Nanobody mutations against a Bacillales transcriptional regulator

An arginine on one of the target's helices lies against phenylalanines from two loops of the starting nanobody. The target is a transcriptional regulator from Bacillales, possibly just one domain of it, and the site is mostly helical, mixing charged and hydrophobic side chains. All structures and changes in binding described here come from computation, not experiment.

Target sequence: MATTKITTPTTPHPHTREEDITKDELSLVRSYLLLTFIHKVFERDCRVIGKSGLFKTPQLYMELVSTATKKTSIMLQEVTRELASHNLKITTVRQDQQGVEAQYSCRGYQGESRILWPSFRREMMLRMRAYLGLATELSIVTREESLEQLALSI

Starting nanobody: QVQLVESGGGLVQAGGSLRLSCAASGRTSLIFVMGWFRQAPGKERESVAAIGIFDGSTHYADSVKGRFTISRDNSKNTVYLQMNSLKPEDTAVYYCAAGTLYLSLRESRYKYWGQGTQVTVSS

Structure prediction before any mutation:
């Protein structure tokens, strides 16, 4: 499965016949990756809030997070249906020190898409804030300190 | 429910510039992509440009590359289309649209639509 071979996120050769992955499809793969990780984080945090014993009103916070989890789940279901309609399968998702990688099968061809952690974490935080009903400005609220905390448990 | 309101359309001379705005309101947390489409009389509606709300990535139709720029202001839930070097063939009703899944120029990926704003480019 995983190998030591070096592969690029995009193939540099001009095999861009009509069968190759499109820009739309790459955006779809990116959306799948982001929604998958966001869903995992929201589910985990909901459980932690409920089990920790550290909160005076854990059910209040669980309700907020659960609402965002439902939004994320609905979007992920829609993205999954769209992937299938493109005959695009995500075969492997992995992460390392540099980022997140999806390996995919697209109409008989294999490829990969890689997102570096700074970009991935930034978009995760923006999306998570939106799904929780918070402001999505990245200026002051999502400075690097907040993004570093997000990295602790993905 | 998402509502989209376009503004900034009008009459402009060929070679001129115009800036369209699209303000989103309602349940905007569902929006992932916003785009501009246009329809000239007697023609099918066509894509112009799209922008990802969270990552700012953009796609442009070939007919407008280098002349039009899509941008966003997330603090105002507003997307802009800067149209430069306008030509008479840019004359159309311009529609703002929003989708929820991924960045695309495909009309079928957009769930919410504005009423449109007329842009007329005179020679």
């Amino acid at each position: 499965m995983a190998t030591t071979k070096i592969t690029t996120p995009t193939t540099p050769h001009p095999h861009t016949r009509e069968e190759d992955i499109t820009k739309d499809e790459l955006s779809l793969v990116r959306s799948y990756l982001l929604l998958t990780f966001i869903h995992k984080v929201f589910e985990r945090d909901c459980r932690v809030i409920g089990k920790s014993g550290l909160f005076k009103t854990p059910q209040l916070y669980m309700e907020l997070v659960s609402t965002a989890t439902k939004k994320t789940s609905i979007m992920l279901q829609e993205v999954t249906r769209e992937l299938a309609s493109h005959n695009l399968k995500i075969t492997t998702v992995r992460q390392d020190q540099q980022g997140v990688e999806a390996q995919y099968s697209c109409r008989g061809y294999q490829g990969e898409s890689r997102i570096l952690w700074p970009s991935f974490r930034r978009e995760m935080m923006l999306r998570m804030r939106a799904y929780l009903g918070l402001a999505t400005e990245l200026s002051i609220v999502t400075r690097e300190e907040s993004l570093e905390q997000l990295a602790l448990s993905i | 429910q998402v509502q989209l309101v376009e503004s900034g359309g009008g009459l402009v001379q060929a070679g001129g510039s115009l800036r369209l705005s699209c303000a989103a309101s309602g349940r905007t947390s569902l929006i992932f992509v916003m785009g501009w489409f246009r329809q000239a009389p007697g023609k099918e509606r066509e894509s112009v440009a799209a922008i990802g709300i969270f990552d700012g990535s953009t796609h442009y139709a070939d007919s407008v590359k280098g002349r039009f720029t899509i941008s966003r202001d997330n603090s105002k839930n507003t997307v802009y289309l800067q149209m430069n070097s306008l030509k008479p063939e840019d004359t159309a009703v311009y529609y703002c649209a929003a989708g929820t899944l991924y960045l695309s120029l495909r009309e079928s990926r957009y769930k919410y639509w504005g009423q449109g704003t007329q842009v007329t480019v005179s020679s």

Numbering is sequential along each chain. Every mutation is in the nanobody, and each candidate is built on and compared with the current lead, initially the starting design.

The first candidate, S29G in CDR1, leaves predicted affinity about level. S29 only grazes the target's K71, A130 and Y131, and glycine keeps a faint touch on A130. The serine seems to contribute little, and the lead is unchanged.

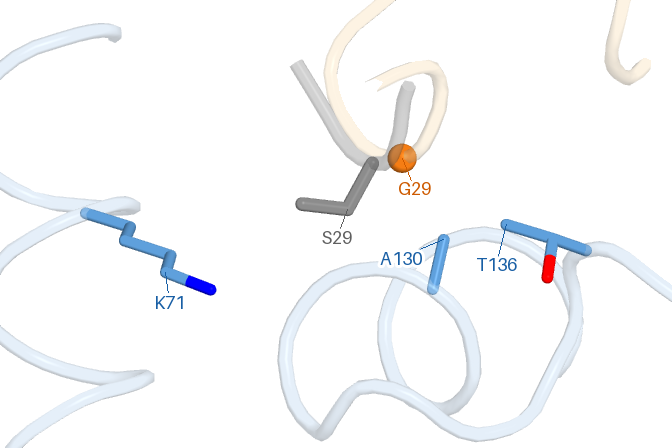
S29G near target K71, A130 and T136, with the old side chain gray, the new one orange and target residues blue. Here and below, any dashes link polar atoms that lie close in one sampled model; only those that persist from model to model count as bonds in the text.

L101F, in CDR3, is strongly disfavored by the calculation. L101 rests against the target's E78 and V79 while its backbone hydrogen-bonds to target S31. With phenylalanine the model finds no reliable placement for the nanobody, perhaps because the ring is too bulky for this spot.

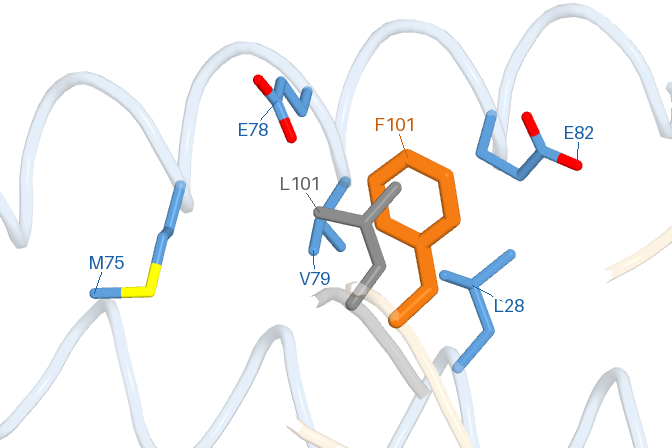
L101F with target L28, M75, E78, V79 and E82.

L101Q is predicted to be very damaging as well, again leaving no dependable binding geometry. Glutamine is close to leucine in size, but its polar amide is probably a poor neighbor for target V79. The lead keeps its leucine.

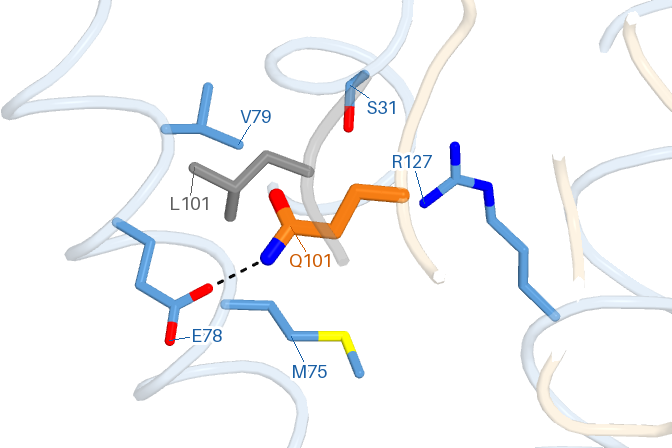
L101Q with target S31, M75, E78, V79 and R127.

With S104T in CDR3, the modelled interface improves. Both hydroxyls hydrogen-bond to the target's D24, and in this candidate the nanobody's H59 also leans on D24 and hydrogen-bonds to it. Threonine's extra methyl may steady the loop and help its surroundings settle. This becomes the current lead.

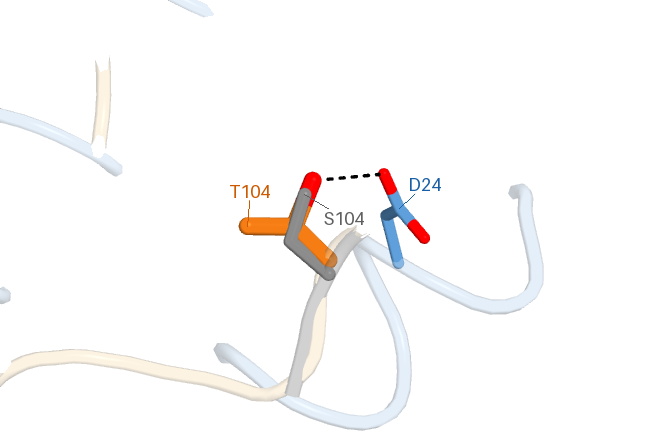
S104T with target D24.

The next candidate combines T58K and H59N in CDR2 with K111R in CDR3, and is predicted to be tolerated, with no clear gain. Position 58 skims the target's K23 as before. N59 stays against K23 but lacks the histidine's contacts with target D24, while R111 preserves the salt bridge to target E78. The histidine's link to D24 thus looks dispensable, at least in this combination. None of these is kept.

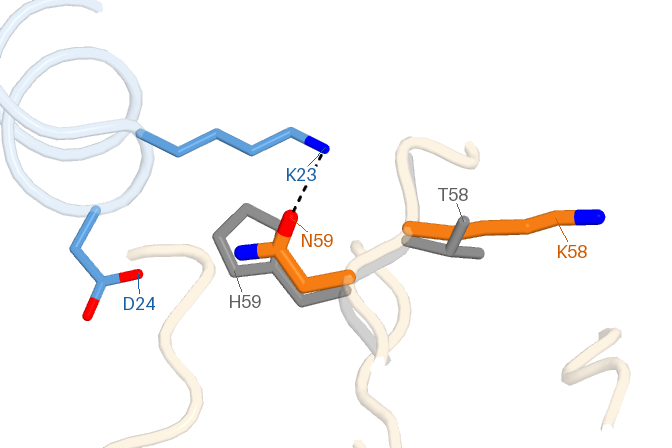
H59N and T58K with target K23 and D24.

Predicted affinity rises with L101V. In the current lead, leucine lies mainly against target E78; valine reaches M75, E78 and V79 and retains the backbone hydrogen bond to S31. Together with the phenylalanine and glutamine results, this suggests a tight space suited to a compact aliphatic side chain. V101 joins T104 in the lead.

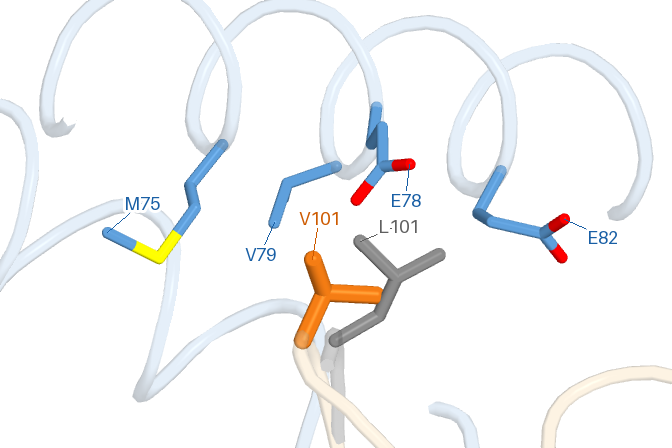
L101V with target M75, E78, V79 and E82.

A candidate carrying S29T and L30I in CDR1 and D55P in CDR2 is much less likely to bind, by the model. T29 remains peripheral, I30 gives up leucine's hold on target K71 and M75, and P55 loses aspartate's salt bridge to target R30. The nanobody shifts, pulling its F54 off target R127 and A130 and its V101 off target E78. This candidate alone cannot apportion the blame, and it is dropped.

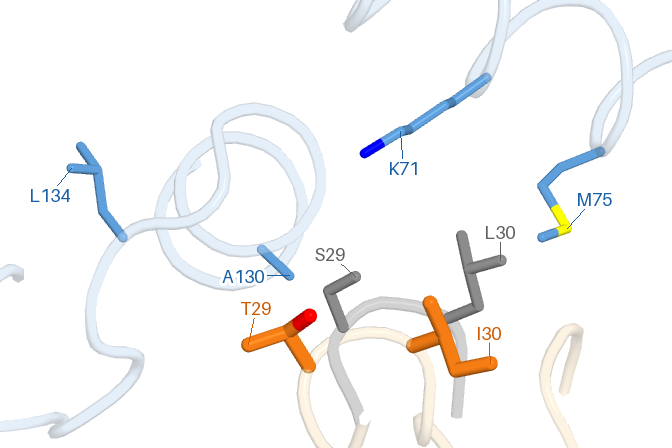
S29T and L30I with target K71, M75, A130 and L134.

When L30F is combined with Y102G and L105Q in CDR3, the modelled interface deteriorates sharply. F30 covers target K71 and M75 as leucine does, and position 105 stays marginal. The conspicuous loss is Y102, whose ring spans target D24, S27, L28 and E82, with a hydrogen bond to E82; glycine merely brushes S27 and S31. The nanobody's V101 also trades target M75 for E82, and its H59 loses the bond to D24. Removing tyrosine is the likeliest cause, though it is not isolated. The lead stands.

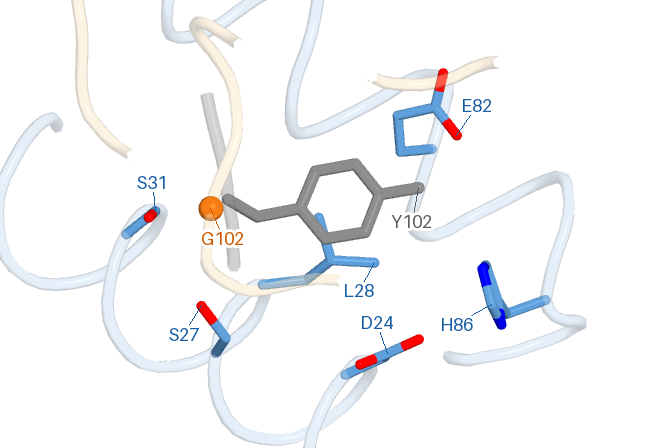
Y102G with target D24, S27, L28, S31, E82 and H86.

D55P on its own is heavily disfavored by the calculation, which gives no trustworthy arrangement of the complex. D55 pairs with the target's R30, despite sitting near the like-charged E123. Proline removes that charge and restricts the CDR2 backbone, and either could matter. This mutation may well account for the earlier loss alongside S29T and L30I, and it is discarded.

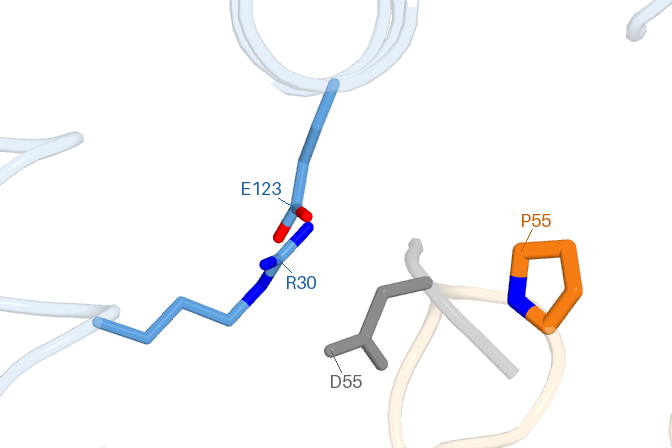
D55P with target R30 and E123, the variant laid onto the earlier design's pose.

L30G makes little difference to predicted affinity. Leucine's contacts with target K71 and M75 shrink to a glancing touch on M75, and the nanobody's V101 also loses M75. The contacts do not explain why this costs so little. The lead retains L30.

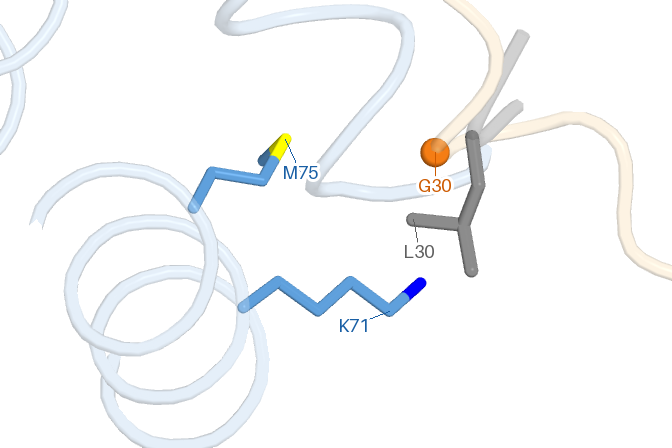
L30G with target K71 and M75.

The calculation is indifferent to L103V in CDR3. This position hydrogen-bonds to the target's S27 through its backbone, which valine does too, so the side chain probably matters little. L103 stays.

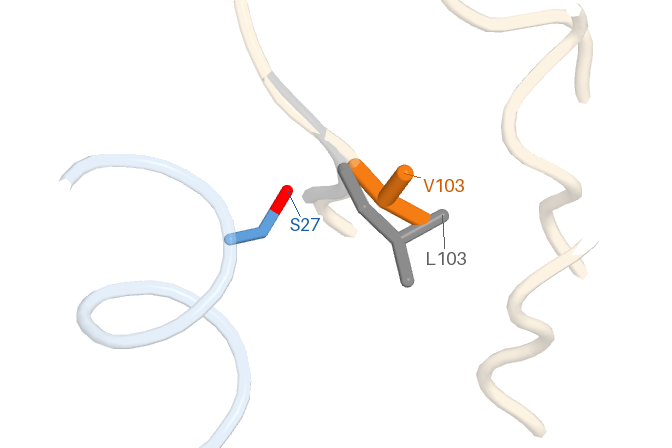
L103V with target S27.

S29P, I31T and F32E, all in CDR1, are together predicted to be advantageous. P29 remains at the fringe, position 31 has no lasting target contact either way, and L30 slips off target K71. The striking change is at 32: phenylalanine simply lies against target R127, whereas glutamate forms a salt bridge with it, hydrogen-bonds to Y131 and touches M75. That charge pairing is a plausible source of the gain, but proline could also help by stiffening the loop. All three enter the current lead.

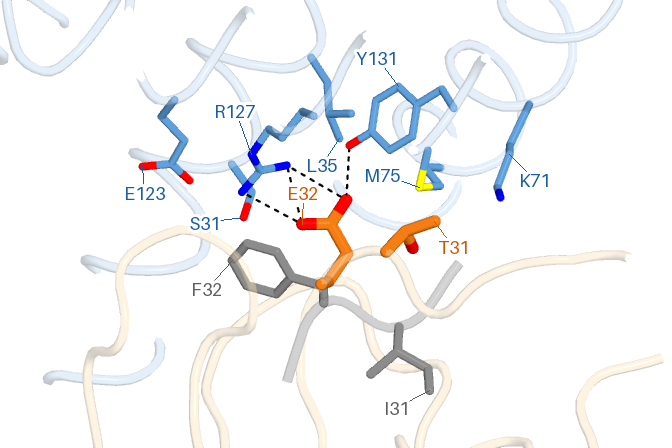
F32E and I31T with target S31, L35, K71, M75, E123, R127 and Y131.

Predicted affinity falls for D55S combined with the reversions V101L and T104S. S55 has no salt bridge to target R30, L101 misses valine's contacts with target M75 and V79, and S104 still bonds to target D24. Elsewhere, the nanobody loses T58's backbone bond to K23, R109's packing against E82 and K111's salt bridge to E78. The result agrees with earlier ones at these positions without singling any out, and the lead is retained.

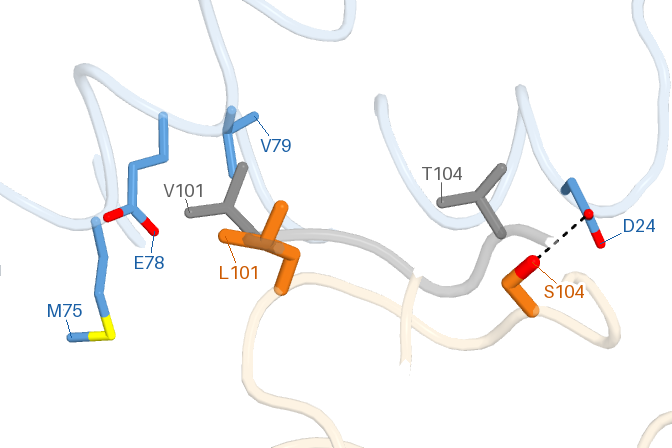
V101L and T104S with target D24, M75, E78 and V79.

F54D in CDR2 makes the nanobody far less likely to bind, by the model. The phenylalanine covers target E123, L126, R127 and A130. Aspartate gains a salt bridge to R30 but, of that patch, keeps only the like-charged E123. A new ion pair apparently cannot replace broad nonpolar contact, so F54 remains.

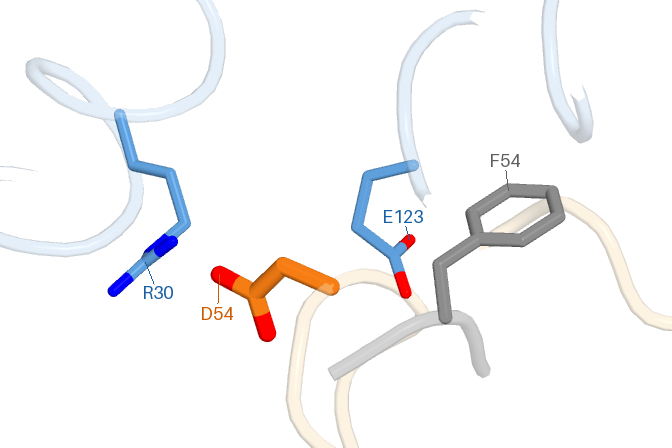
F54D with target R30 and E123, the old binder laid onto the new pose.

T28A in CDR1 is predicted to be neutral. Threonine scarcely reaches the target's K71 and alanine makes no persistent contact, so there seems little to lose. It is not adopted.

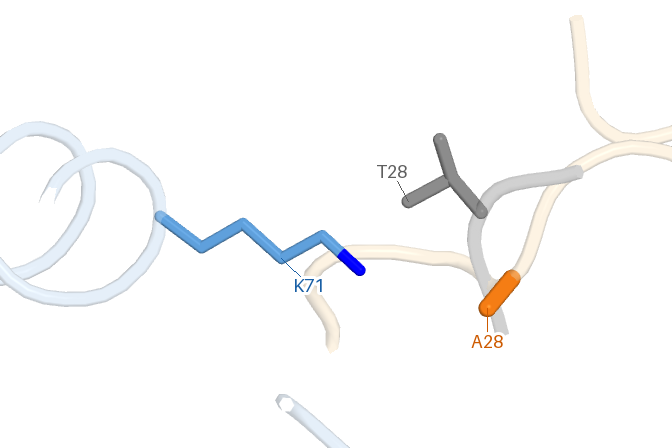
T28A with target K71.

The best design overall is the current lead, carrying S29P, I31T, F32E, L101V and S104T. The calculation favors it by a wide margin over the start and models its interface with confidence.

Final nanobody: QVQLVESGGGLVQAGGSLRLSCAASGRTPLTEVMGWFRQAPGKERESVAAIGIFDGSTHYADSVKGRFTISRDNSKNTVYLQMNSLKPEDTAVYYCAAGTVYLTLRESRYKYWGQGTQVTVSS

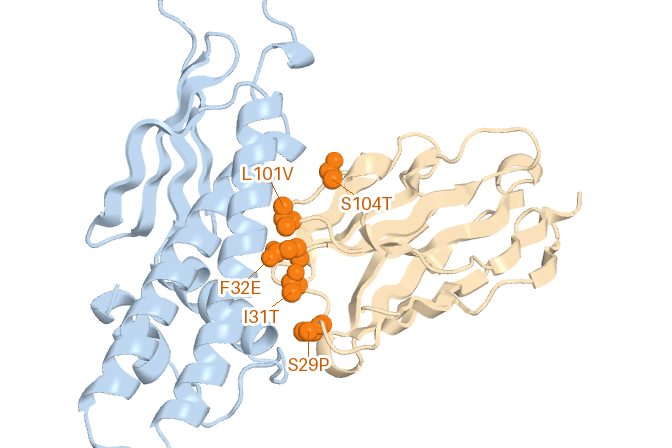
The final complex, with the target pale blue, the nanobody pale orange and side chains that differ from the start as orange spheres.

Against this target, the predictions favor a compact aliphatic residue at nanobody position 101, with valine best among those tried, facing target M75, E78 and V79. They favor a broad hydrophobic side chain such as F54 over target L126, R127 and A130. On evidence from combined mutations, they also favor Y102 across target D24, S27, L28 and E82, and glutamate at 32 toward R127 and Y131.

Around these, the preferred design pairs nanobody D55 with target R30, T104 with D24, R109 with E82, and K111 with E78, where arginine also appears acceptable. Its R106 hydrogen-bonds to target H86, its T58 and H59 meet K23, and the backbones of 101 and 103 bond to S31 and S27. Positions 28, 29, 30 and 103 each accept a smaller side chain with little predicted effect. The calculations argue against phenylalanine or glutamine at 101, aspartate at 54, proline at 55 and, probably, stripping the ring from 102.